# Reading an antibody interface with a SpoVT-AbrB domain-containing protein

The target is a SpoVT-AbrB domain-containing protein from Bacillales, possibly just one domain of it.

Target sequence: MNNDNTIAAFHIKSNKGGILKLNTNKMYHWHIPKPLRTKVHQGDIVLVRTARGLEQVLVMKVFREEFEETQRKYKQVVKVLERAPKKEPVRNEG

Starting antibody Fv: VH: QVQLQQSGPRLVRPSQTLSLTCAISGDSIKNSRVVWNWIRQSPSRGLEWLGYTFYSLTWINDYAVSVKSRITVNPDTSRNQFTLQLNSVTPEDTALYYCARGGVDGRLDYWGQGTLVTVSS VL: QSALTQPASVSGSPGQSITISCTGTSSDIDDDNYVSWYQQHPDKAPKVLLYYVSKRPSGVSSRFSGSKSGNTASLTISGLQAEDQADYHCSSLDINNLTVFGGGTKLTVL

This is the structural model for those sequences.
């Protein structure tokens, strides 16, 4: 059952020829809006809203976070830009 | 002050390509805080979002399903402008076309003056 | 694809308050959606009145307010003035997380 509503992701610093450079110092969280709930998976590159604009991130984890009464909301995932590769389950580059 | 100035033909024949240009002043097309949109308006369908382009690490585009097979939105950084190209037009594409800037929060805060495009023989 | 439903027209007298509704499916308007409102006078481009349901840009009168309940967003105009006579459009996201508009509402000030 897929009721996951949140991603943890790294910001992408560059993407040259499919080689990603990540900001791995900190993972940030984004909310998955209902239209995207079943469409966002670990390893996807997604577009997210930030205070600085729309930015690309690499999805590291998809999970459920229960809504809290604090009114705190993460900014949203906007769309999936690139799906995780399927046919090479293990790679050491990144 | 941000201004969007539209240009392009006002009459297009069926089956041809509609091309419009939106020139940006007071902002940069590579402004990563904003998104550059095309919207059209007709009496029968009201406002209809068509597509966008914007720069975030790469150029990113998306389009409305109703026109996705026929539309391209292209940035031109050297002229600080973006274009709409809609192929294989029919009279149903007759509309008032707008370009608009979208903010980080999704609001369309600056709009071009509009270009009424008629598609007819 | 889902369209947002607005009344085709509403009317009011100067000084009154009016409310324009914008109803979507649970996919188009719910807890996760950004809703915006635009005012459009004849022969003019739309102008943003509200975004994120209820926030006003600088320069927009506090007479314009917004709210959302369930699958319906509402624009309320208080202290109605002749200059408020215009078309009003709501917007939100569709099933593909792309912008959709309502059909528009013509406001007549009597």
């Amino acid at each position: 059952m897929n009721n996951d509503n949140t991603i943890a992701a790294f910001h992408i610093k560059s993407n040259k020829g499919g080689i990603l450079k990540l900001n791995t110092n900190k993972m940030y969280h984004w909310h998955i809006p209902k239209p995207l709930r079943t469409k966002v998976h670990q390893g996807d590159i997604v577009l997210v809203r930030t205070a600085r604009g729309l930015e690309q991130v690499l999805v590291m984890k998809v999970f459920r976070e229960e809504f809290e009464e604090t009114q705190r909301k993460y900014k949203q995932v906007v769309k999936v830009l690139e799906r995780a590769p399927k046919k090479e389950p293990v790679r050491n580059e990144g | 002050q941000v201004q969007l100035q539209q240009s392009g033909p006002r009459l297009v024949r069926p089956s041809q390509t509609l091309s419009l240009t939106c020139a940006i002043s007071g902002d940069s097309i590579k402004n990563s805080r904003v998104v550059w949109n095309w919207i059209r308006q007709s009496p029968s369908r009201g406002l209809e979002w068509l597509g966008y382009t914007f720069y975030s690490l790469t150029w990113i585009n998306d389009y409305a399903v109703s026109v996705k097979s026929r539309i391209t939105v292209n940035p031109d950084t050297s002229r600080n402008q973006f274009t709409l190209q809609l192929n294989s037009v029919t009279p149903e594409d007759t509309a008032l076309y707008y370009c608009a800037r979208g903010g980080v929060d999704g609001r369309l805060d600056y709009w071009g003056q509009g270009t009424l495009v008629t598609v007819s023989s | 694809q889902s369209a947002l439903t607005q009344p085709a027209s509403v009317s009011g007298s100067p000084g009154q308050s009016i409310t324009i509704s914008c109803t979507g499916t649970s996919s188009d308007i719910d807890d996760d959606n950004y809703v915006s409102w635009y005012q459009q006078h004849p022969d003019k481009a739309p102008k943003v009145l509200l975004y994120y349901v209820s926030k006003r840009p600088s320069g927009v009168s506090s007479r314009f307010s917004g709210s959302k309940s369930g699958n319906t967003a509402s624009l309320t105009i208080s202290g109605l003035q002749a200059e408020d006579q215009a078309d009003y459009h709501c917007s939100s996201l569709d099933i593909n997380n792309l912008t959709v508009f309502g059909g528009g509402t013509k406001l007549t000030v009597l």

The site lies mainly on strands, which carry Leu47, Arg49, the stretch from Arg52 to Gln56, Val78, Lys79 and Leu81. Nearby loops and a short helix bearing Lys34 and Pro35 complete it.

Binder residues take the prefix H: (heavy chain) or L: (light chain), target residues take none, and numbering is sequential along each chain. Every structure and binding outcome here is predicted by computation rather than measured. Each variant is built on the best design so far and compared with it.

## The heavy-chain loops and the edge of CDR-L1

What happens when H:F54Y and H:V104E are made together?

Prediction: The modelled interaction gets much weaker, and the variant has no reliable pose. Beforehand, H:Phe54 rests against Leu47 and Leu54, while H:Val104 lies on Gly53 and hydrogen-bonds through its backbone to Arg49. Added polarity may be costly at either spot, but the effects cannot be separated.

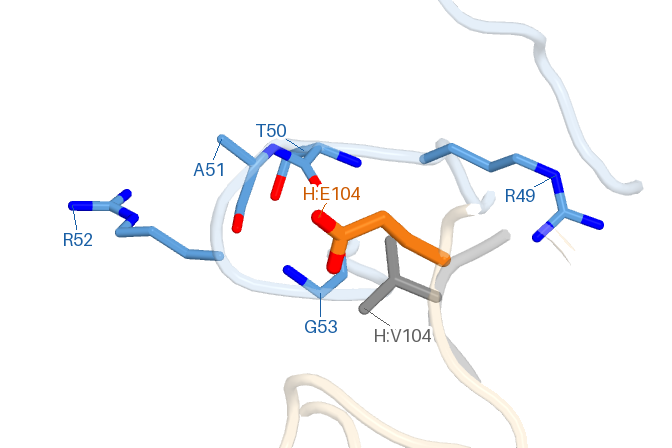
H:V104E beside Arg49 to Gly53, with the old side chain gray, the new one orange and target residues blue. In every panel, a dashed line is a polar contact in that particular model; the discussion ignores those that don't recur across predictions.

How does H:F54L fare on its own?

Prediction: The modelled interaction gets stronger, and the edit is carried forward. H:Leu54 touches the target's Leu47 and Leu54, just as phenylalanine does. With the partners unchanged, a smaller, more flexible hydrophobic side chain may simply fit this patch better.

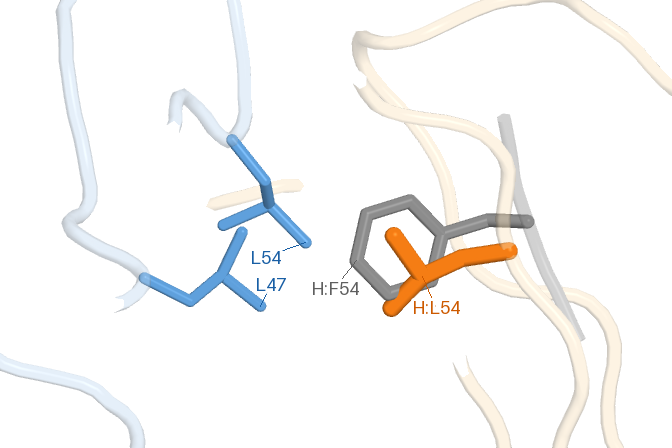
H:F54L with the target's Leu47 and Leu54.

What does L:S27L do in CDR-L1?

Prediction: The modelled interaction stays about the same, so serine remains. Neither residue keeps a steady contact with the target.

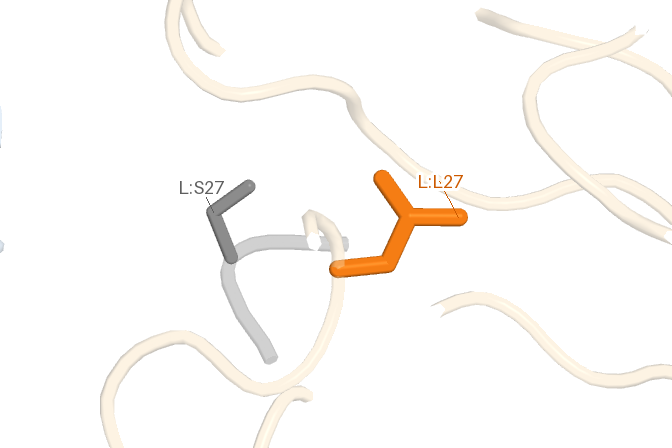
L:S27L, with the old binder laid onto the new pose and no target residue near enough to draw.

What follows from pairing H:S32V with H:L54W?

Prediction: This pair makes the modelled interaction much weaker, leaving the binder's placement uncertain. In the best design so far, H:Ser32 shares a backbone-to-backbone hydrogen bond with the target's Leu54, and H:Leu54 meets that same leucine and Leu47. Tryptophan may crowd the patch, or branched valine may disturb the backbone pairing.

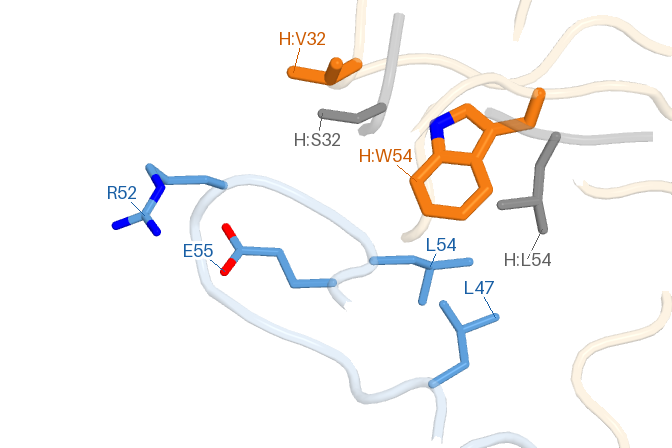
H:L54W and H:S32V near the target's Leu47, Arg52, Leu54 and Glu55.

And if CDR-H1 takes H:S32E and H:R33V?

Prediction: A much weaker modelled interaction results, with no dependable pose. Next to the backbone bond of H:Ser32, the original H:Arg33 lies against Arg52 and hydrogen-bonds to the backbone of Ala51 and Arg52. A valine side chain cannot donate such bonds, though the glutamate could also be responsible.

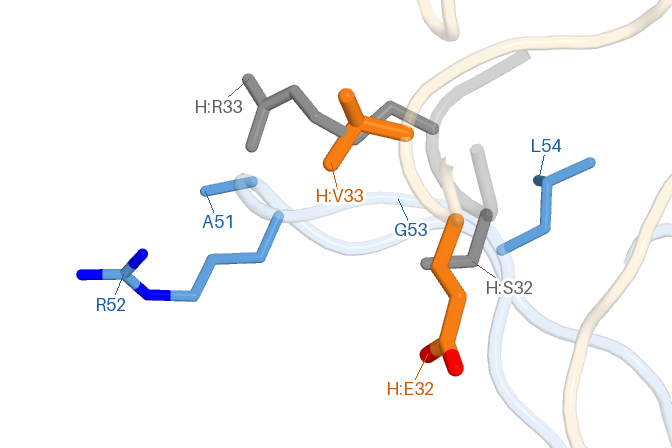
H:R33V and H:S32E alongside the target's Ala51 to Leu54.

How does the interface respond to H:G106E in CDR-H3?

Prediction: The modelled interaction is essentially unchanged, and the edit is not kept. H:Gly106 only grazes Arg49, whereas glutamate rests against it and forms a salt bridge. The cost of stripping water from the charges may offset their attraction.

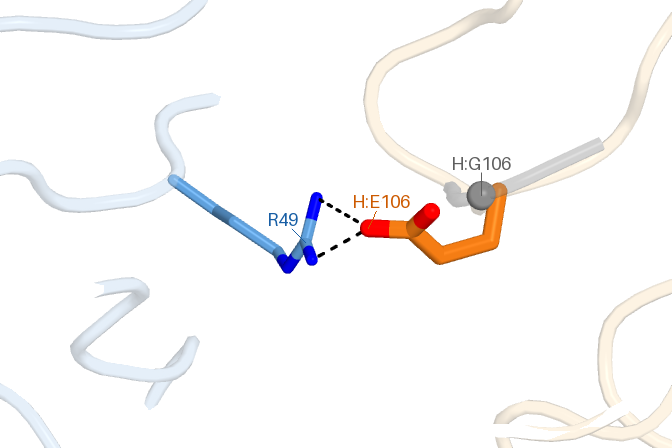
H:G106E next to Arg49.

## CDR-H2 and the target's strands

What is the effect of H:I60Q?

Prediction: The modelled interaction becomes much weaker. H:Ile60 sits against Leu47 and Leu81, but with glutamine the binder cannot be placed with confidence. A polar amide is probably a poor substitute for a branched hydrocarbon beside these leucines.

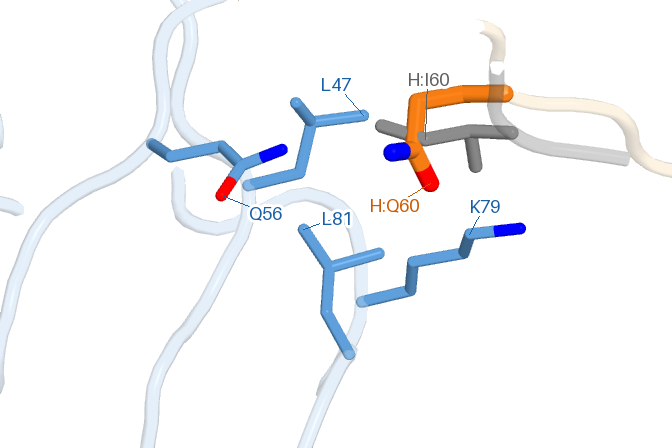
H:I60Q among Leu47, Gln56, Lys79 and Leu81.

Where do H:L57W and H:N61E lead?

Prediction: They leave the modelled interaction much weaker and the pose unresolved. Before the edits, H:Leu57 contacts Ile12 and Gln56, and the backbone of H:Asn61 hydrogen-bonds to Lys79. Glutamate could in principle keep a backbone bond, which casts suspicion on tryptophan's bulk, but neither edit is tested alone.

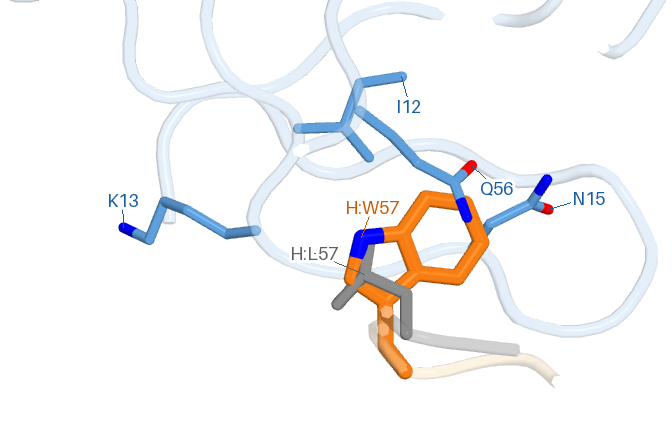
H:L57W with Ile12, Lys13, Asn15 and Gln56.

What comes of H:S56D?

Prediction: The modelled interaction weakens greatly, and no trustworthy pose emerges. H:Ser56 hydrogen-bonds to the backbone of the target's Leu54, while its own backbone bonds to Gln56. Aspartate is larger, charged and lacks serine's hydroxyl donor, so it probably cannot sit as close to the strand.

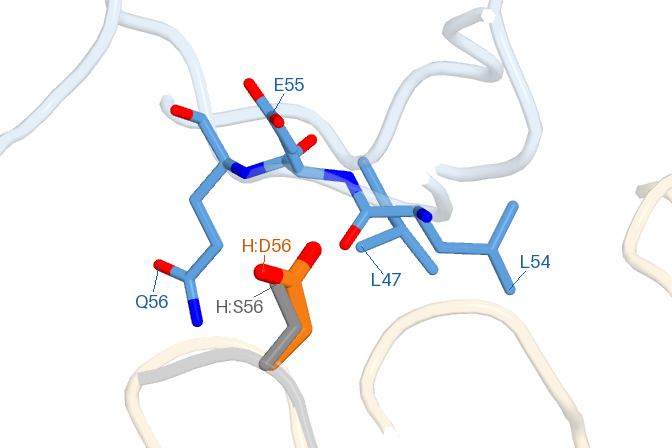
H:S56D, with the variant laid onto the earlier design's pose, near the target's Leu47 and Leu54 to Gln56.

## The light-chain loops and the heavy-chain packing sites

Back in CDR-L1, what does L:S27I bring?

Prediction: The modelled interaction gets stronger, and L:Ile27 joins H:Leu54 in the best design so far. Like serine, isoleucine makes no lasting target contact. Elsewhere, L:Asp28 gains a salt bridge with Lys34 and H:Asp62 settles against Lys79. The effect may be indirect, through loop shape, but the contacts do not explain why isoleucine differs from leucine here.

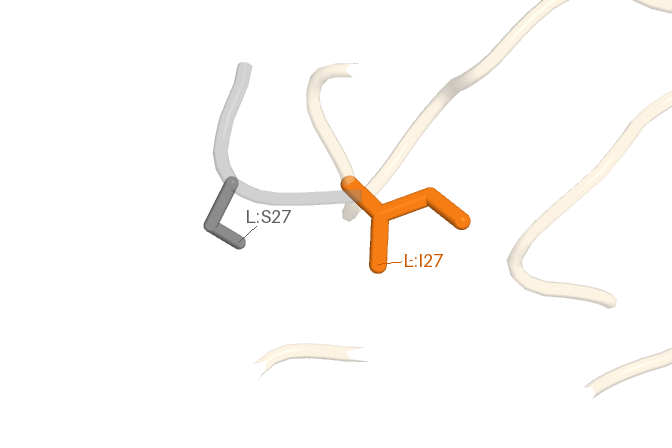
L:S27I, with no target residue close enough to show.

How does H:I60Y play out?

Prediction: The modelled interaction is much weaker, without a credible pose. At this stage H:Ile60 nestles against Leu47, Lys79 and Leu81. Tyrosine and glutamine both reach farther than isoleucine and end in polar groups, which suggests that this spot prefers a compact, nonpolar side chain.

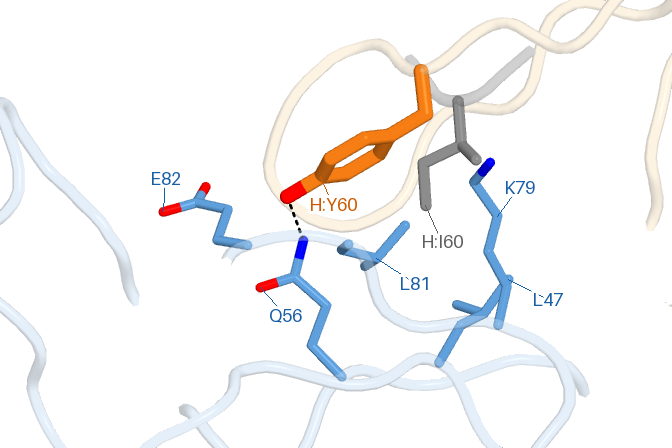
H:I60Y among Leu47, Gln56, Lys79, Leu81 and Glu82.

What if H:L54F is combined with H:D105Y?

Prediction: Together they make the modelled interaction much weaker, and the pose becomes uncertain. Previously, H:Leu54 covers the target's Leu47 and Leu54, and H:Asp105 just brushes Arg49. Restoring phenylalanine undoes an earlier gain, yet the starting design holds a pose with it, so losing a negative charge or adding bulk near Arg49 may contribute.

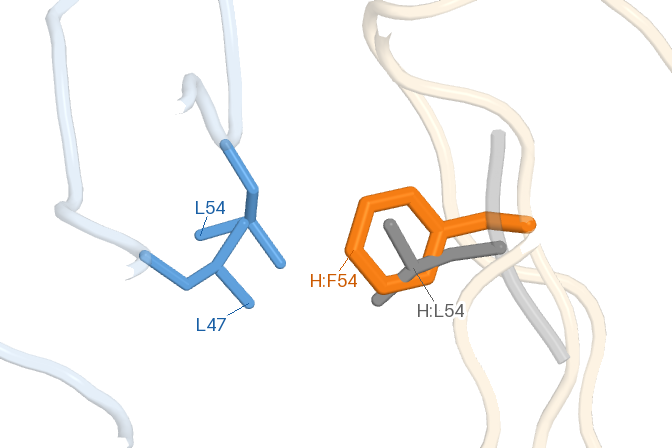
H:L54F beside the target's Leu47 and Leu54.

What do H:G106L and L:I95V do together?

Prediction: A stronger modelled interaction follows, and both edits are carried forward. H:Leu106 lies against Arg49, which glycine hardly reaches, while L:Val95 skims Pro35 as lightly as isoleucine does. Packing along the long arginine side chain is a plausible reason, although neither edit can be credited alone.

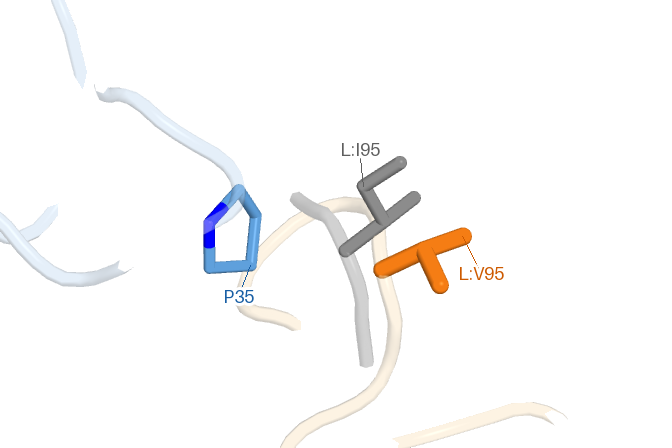
L:I95V next to Pro35.

## The strand-facing loops and the light-chain flank

How do H:R33K and H:V104S affect the design?

Prediction: The modelled interaction holds about level, and neither edit is adopted. Lysine preserves arginine's packing with Arg52 and Gly53. H:Ser104 trades valine's contact with Gly53 for a backbone hydrogen bond to Arg49, while L:Asp31 loses its packing and salt bridge with Lys34. These shifts may roughly balance.

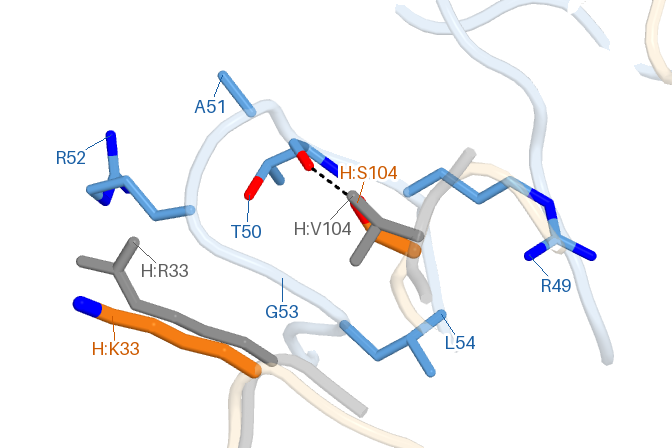
H:V104S and H:R33K along the target's Arg49 to Leu54.

What about H:S56G with H:T58V?

Prediction: The modelled interaction gets far weaker, and the binder finds no convincing placement. The original H:Ser56 bonds to the backbone of the target's Leu54, and both it and H:Thr58 hydrogen-bond to Gln56. Each edit removes a hydroxyl, and glycine also loosens the backbone, so the pair probably undermines this polar network.

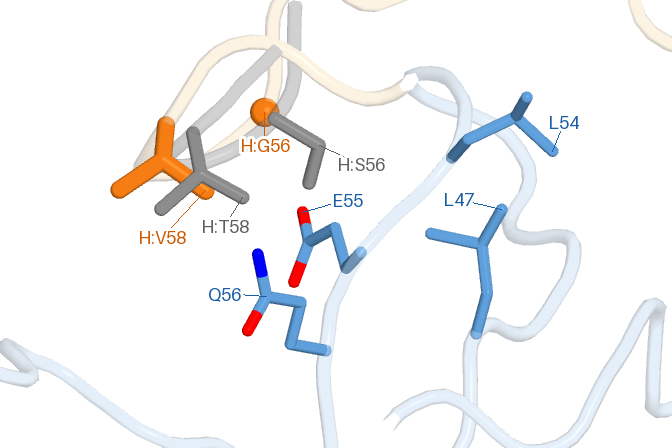
H:S56G and H:T58V by the target's Leu47 and Leu54 to Gln56.

What results from L:N33L?

Prediction: There is little change in the modelled interaction, so asparagine stays. Neither residue engages the target consistently. Elsewhere, hydrogen bonds appear between the H:Asn61 backbone and Lys79 and between L:Asn97 and Gln76, and L:Tyr34 meets Arg49. In apparent exchange, H:Ile60 leaves Lys79 and L:Asp32 loses its backbone bond to Gln76.

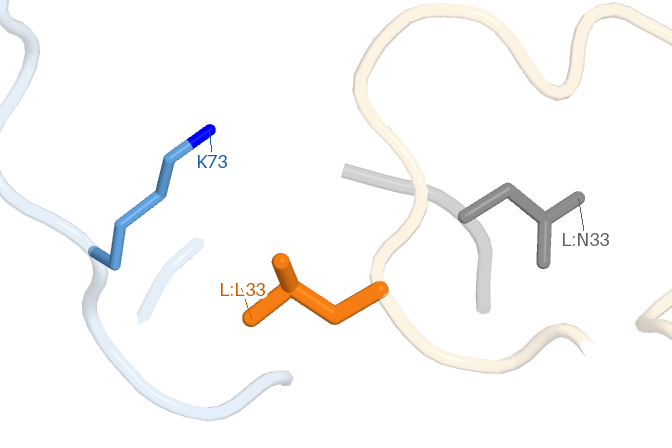
L:N33L near Lys73, with the old binder laid onto the new pose.

How does a variant with H:I60Y and H:L106F fare?

Prediction: Its modelled interaction is much weaker. No reliable pose remains to show H:Tyr60 replacing isoleucine against Leu47, Lys79 and Leu81, or H:Phe106 replacing leucine against Arg49. H:I60Y has already caused a large drop alone and could account for this one.

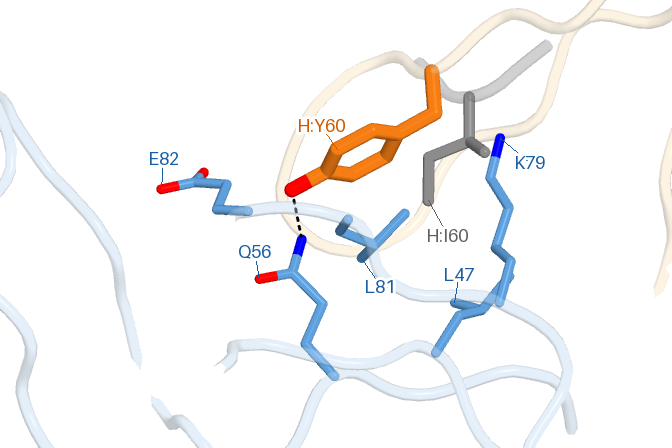
H:I60Y with Leu47, Gln56, Lys79, Leu81 and Glu82.

And what if H:L106F comes with H:V104I?

Prediction: The modelled interaction is about as strong as before, and the edits are set aside. H:Ile104 keeps the Gly53 contact and adds a backbone hydrogen bond to Arg49, while H:Phe106 reaches Val78 as well as Arg49. L:Asn96 gains a hydrogen bond to Lys39, but L:Asp31 gives up its packing and salt bridge with Lys34, perhaps cancelling the gains.

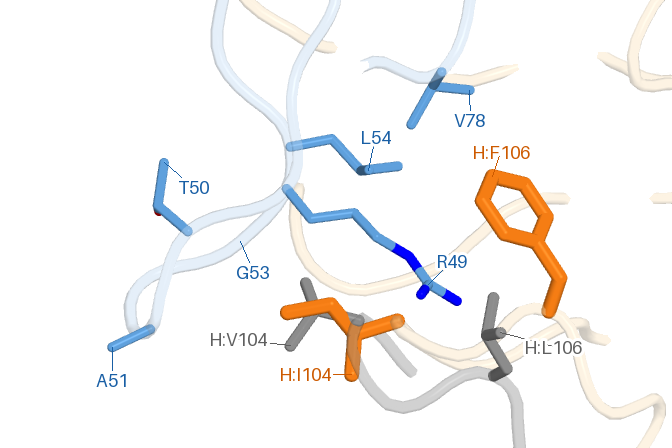
H:V104I and H:L106F around Arg49, Gly53 and Val78.

## The interface as a whole

The overall best design carries H:F54L, H:G106L, L:S27I and L:I95V. Its modelled interaction is much stronger than the starting design's, and its interface is predicted with moderate confidence.

Final sequences: VH: QVQLQQSGPRLVRPSQTLSLTCAISGDSIKNSRVVWNWIRQSPSRGLEWLGYTLYSLTWINDYAVSVKSRITVNPDTSRNQFTLQLNSVTPEDTALYYCARGGVDLRLDYWGQGTLVTVSS VL: QSALTQPASVSGSPGQSITISCTGTSIDIDDDNYVSWYQQHPDKAPKVLLYYVSKRPSGVSSRFSGSKSGNTASLTISGLQAEDQADYHCSSLDVNNLTVFGGGTKLTVL

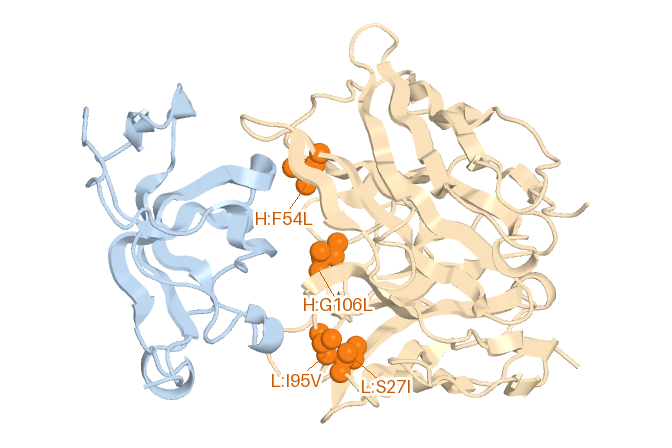
The final complex, with the target pale blue, the binder pale orange and side chains that differ from the start as orange spheres.

The predictions favor an interface carried by CDR-H2, with compact hydrophobic side chains, H:Leu54 and H:Ile60, over the target's Leu47, Leu54 and Leu81. Beside them, they favor keeping the small hydroxyl residues H:Ser56 and H:Thr58 for hydrogen bonds to the strand, and H:Leu57 against Ile12. H:Ser32 adds backbone pairing, and a long basic residue at H:33 lies on Arg52.

Around this core, the favored design sets aspartates against lysines: H:Asp62 at Lys79, and L:Asp28 and L:Asp31 at Lys34. L:Ile27 appears to help indirectly. CDR-H3 looks more tolerant, with serine or isoleucine at H:104 and phenylalanine at H:106 each appearing in a neutral pair, while H:Leu106 is favored in company with L:Val95. An extra salt bridge to Arg49 brings no clear predicted gain.

The predictions argue most directly against glutamine or tyrosine at H:60 and aspartate at H:56. Less certainly, because those edits come in pairs, they also argue against large aromatics at H:54 or H:57 and against removing the hydroxyls at H:56 and H:58.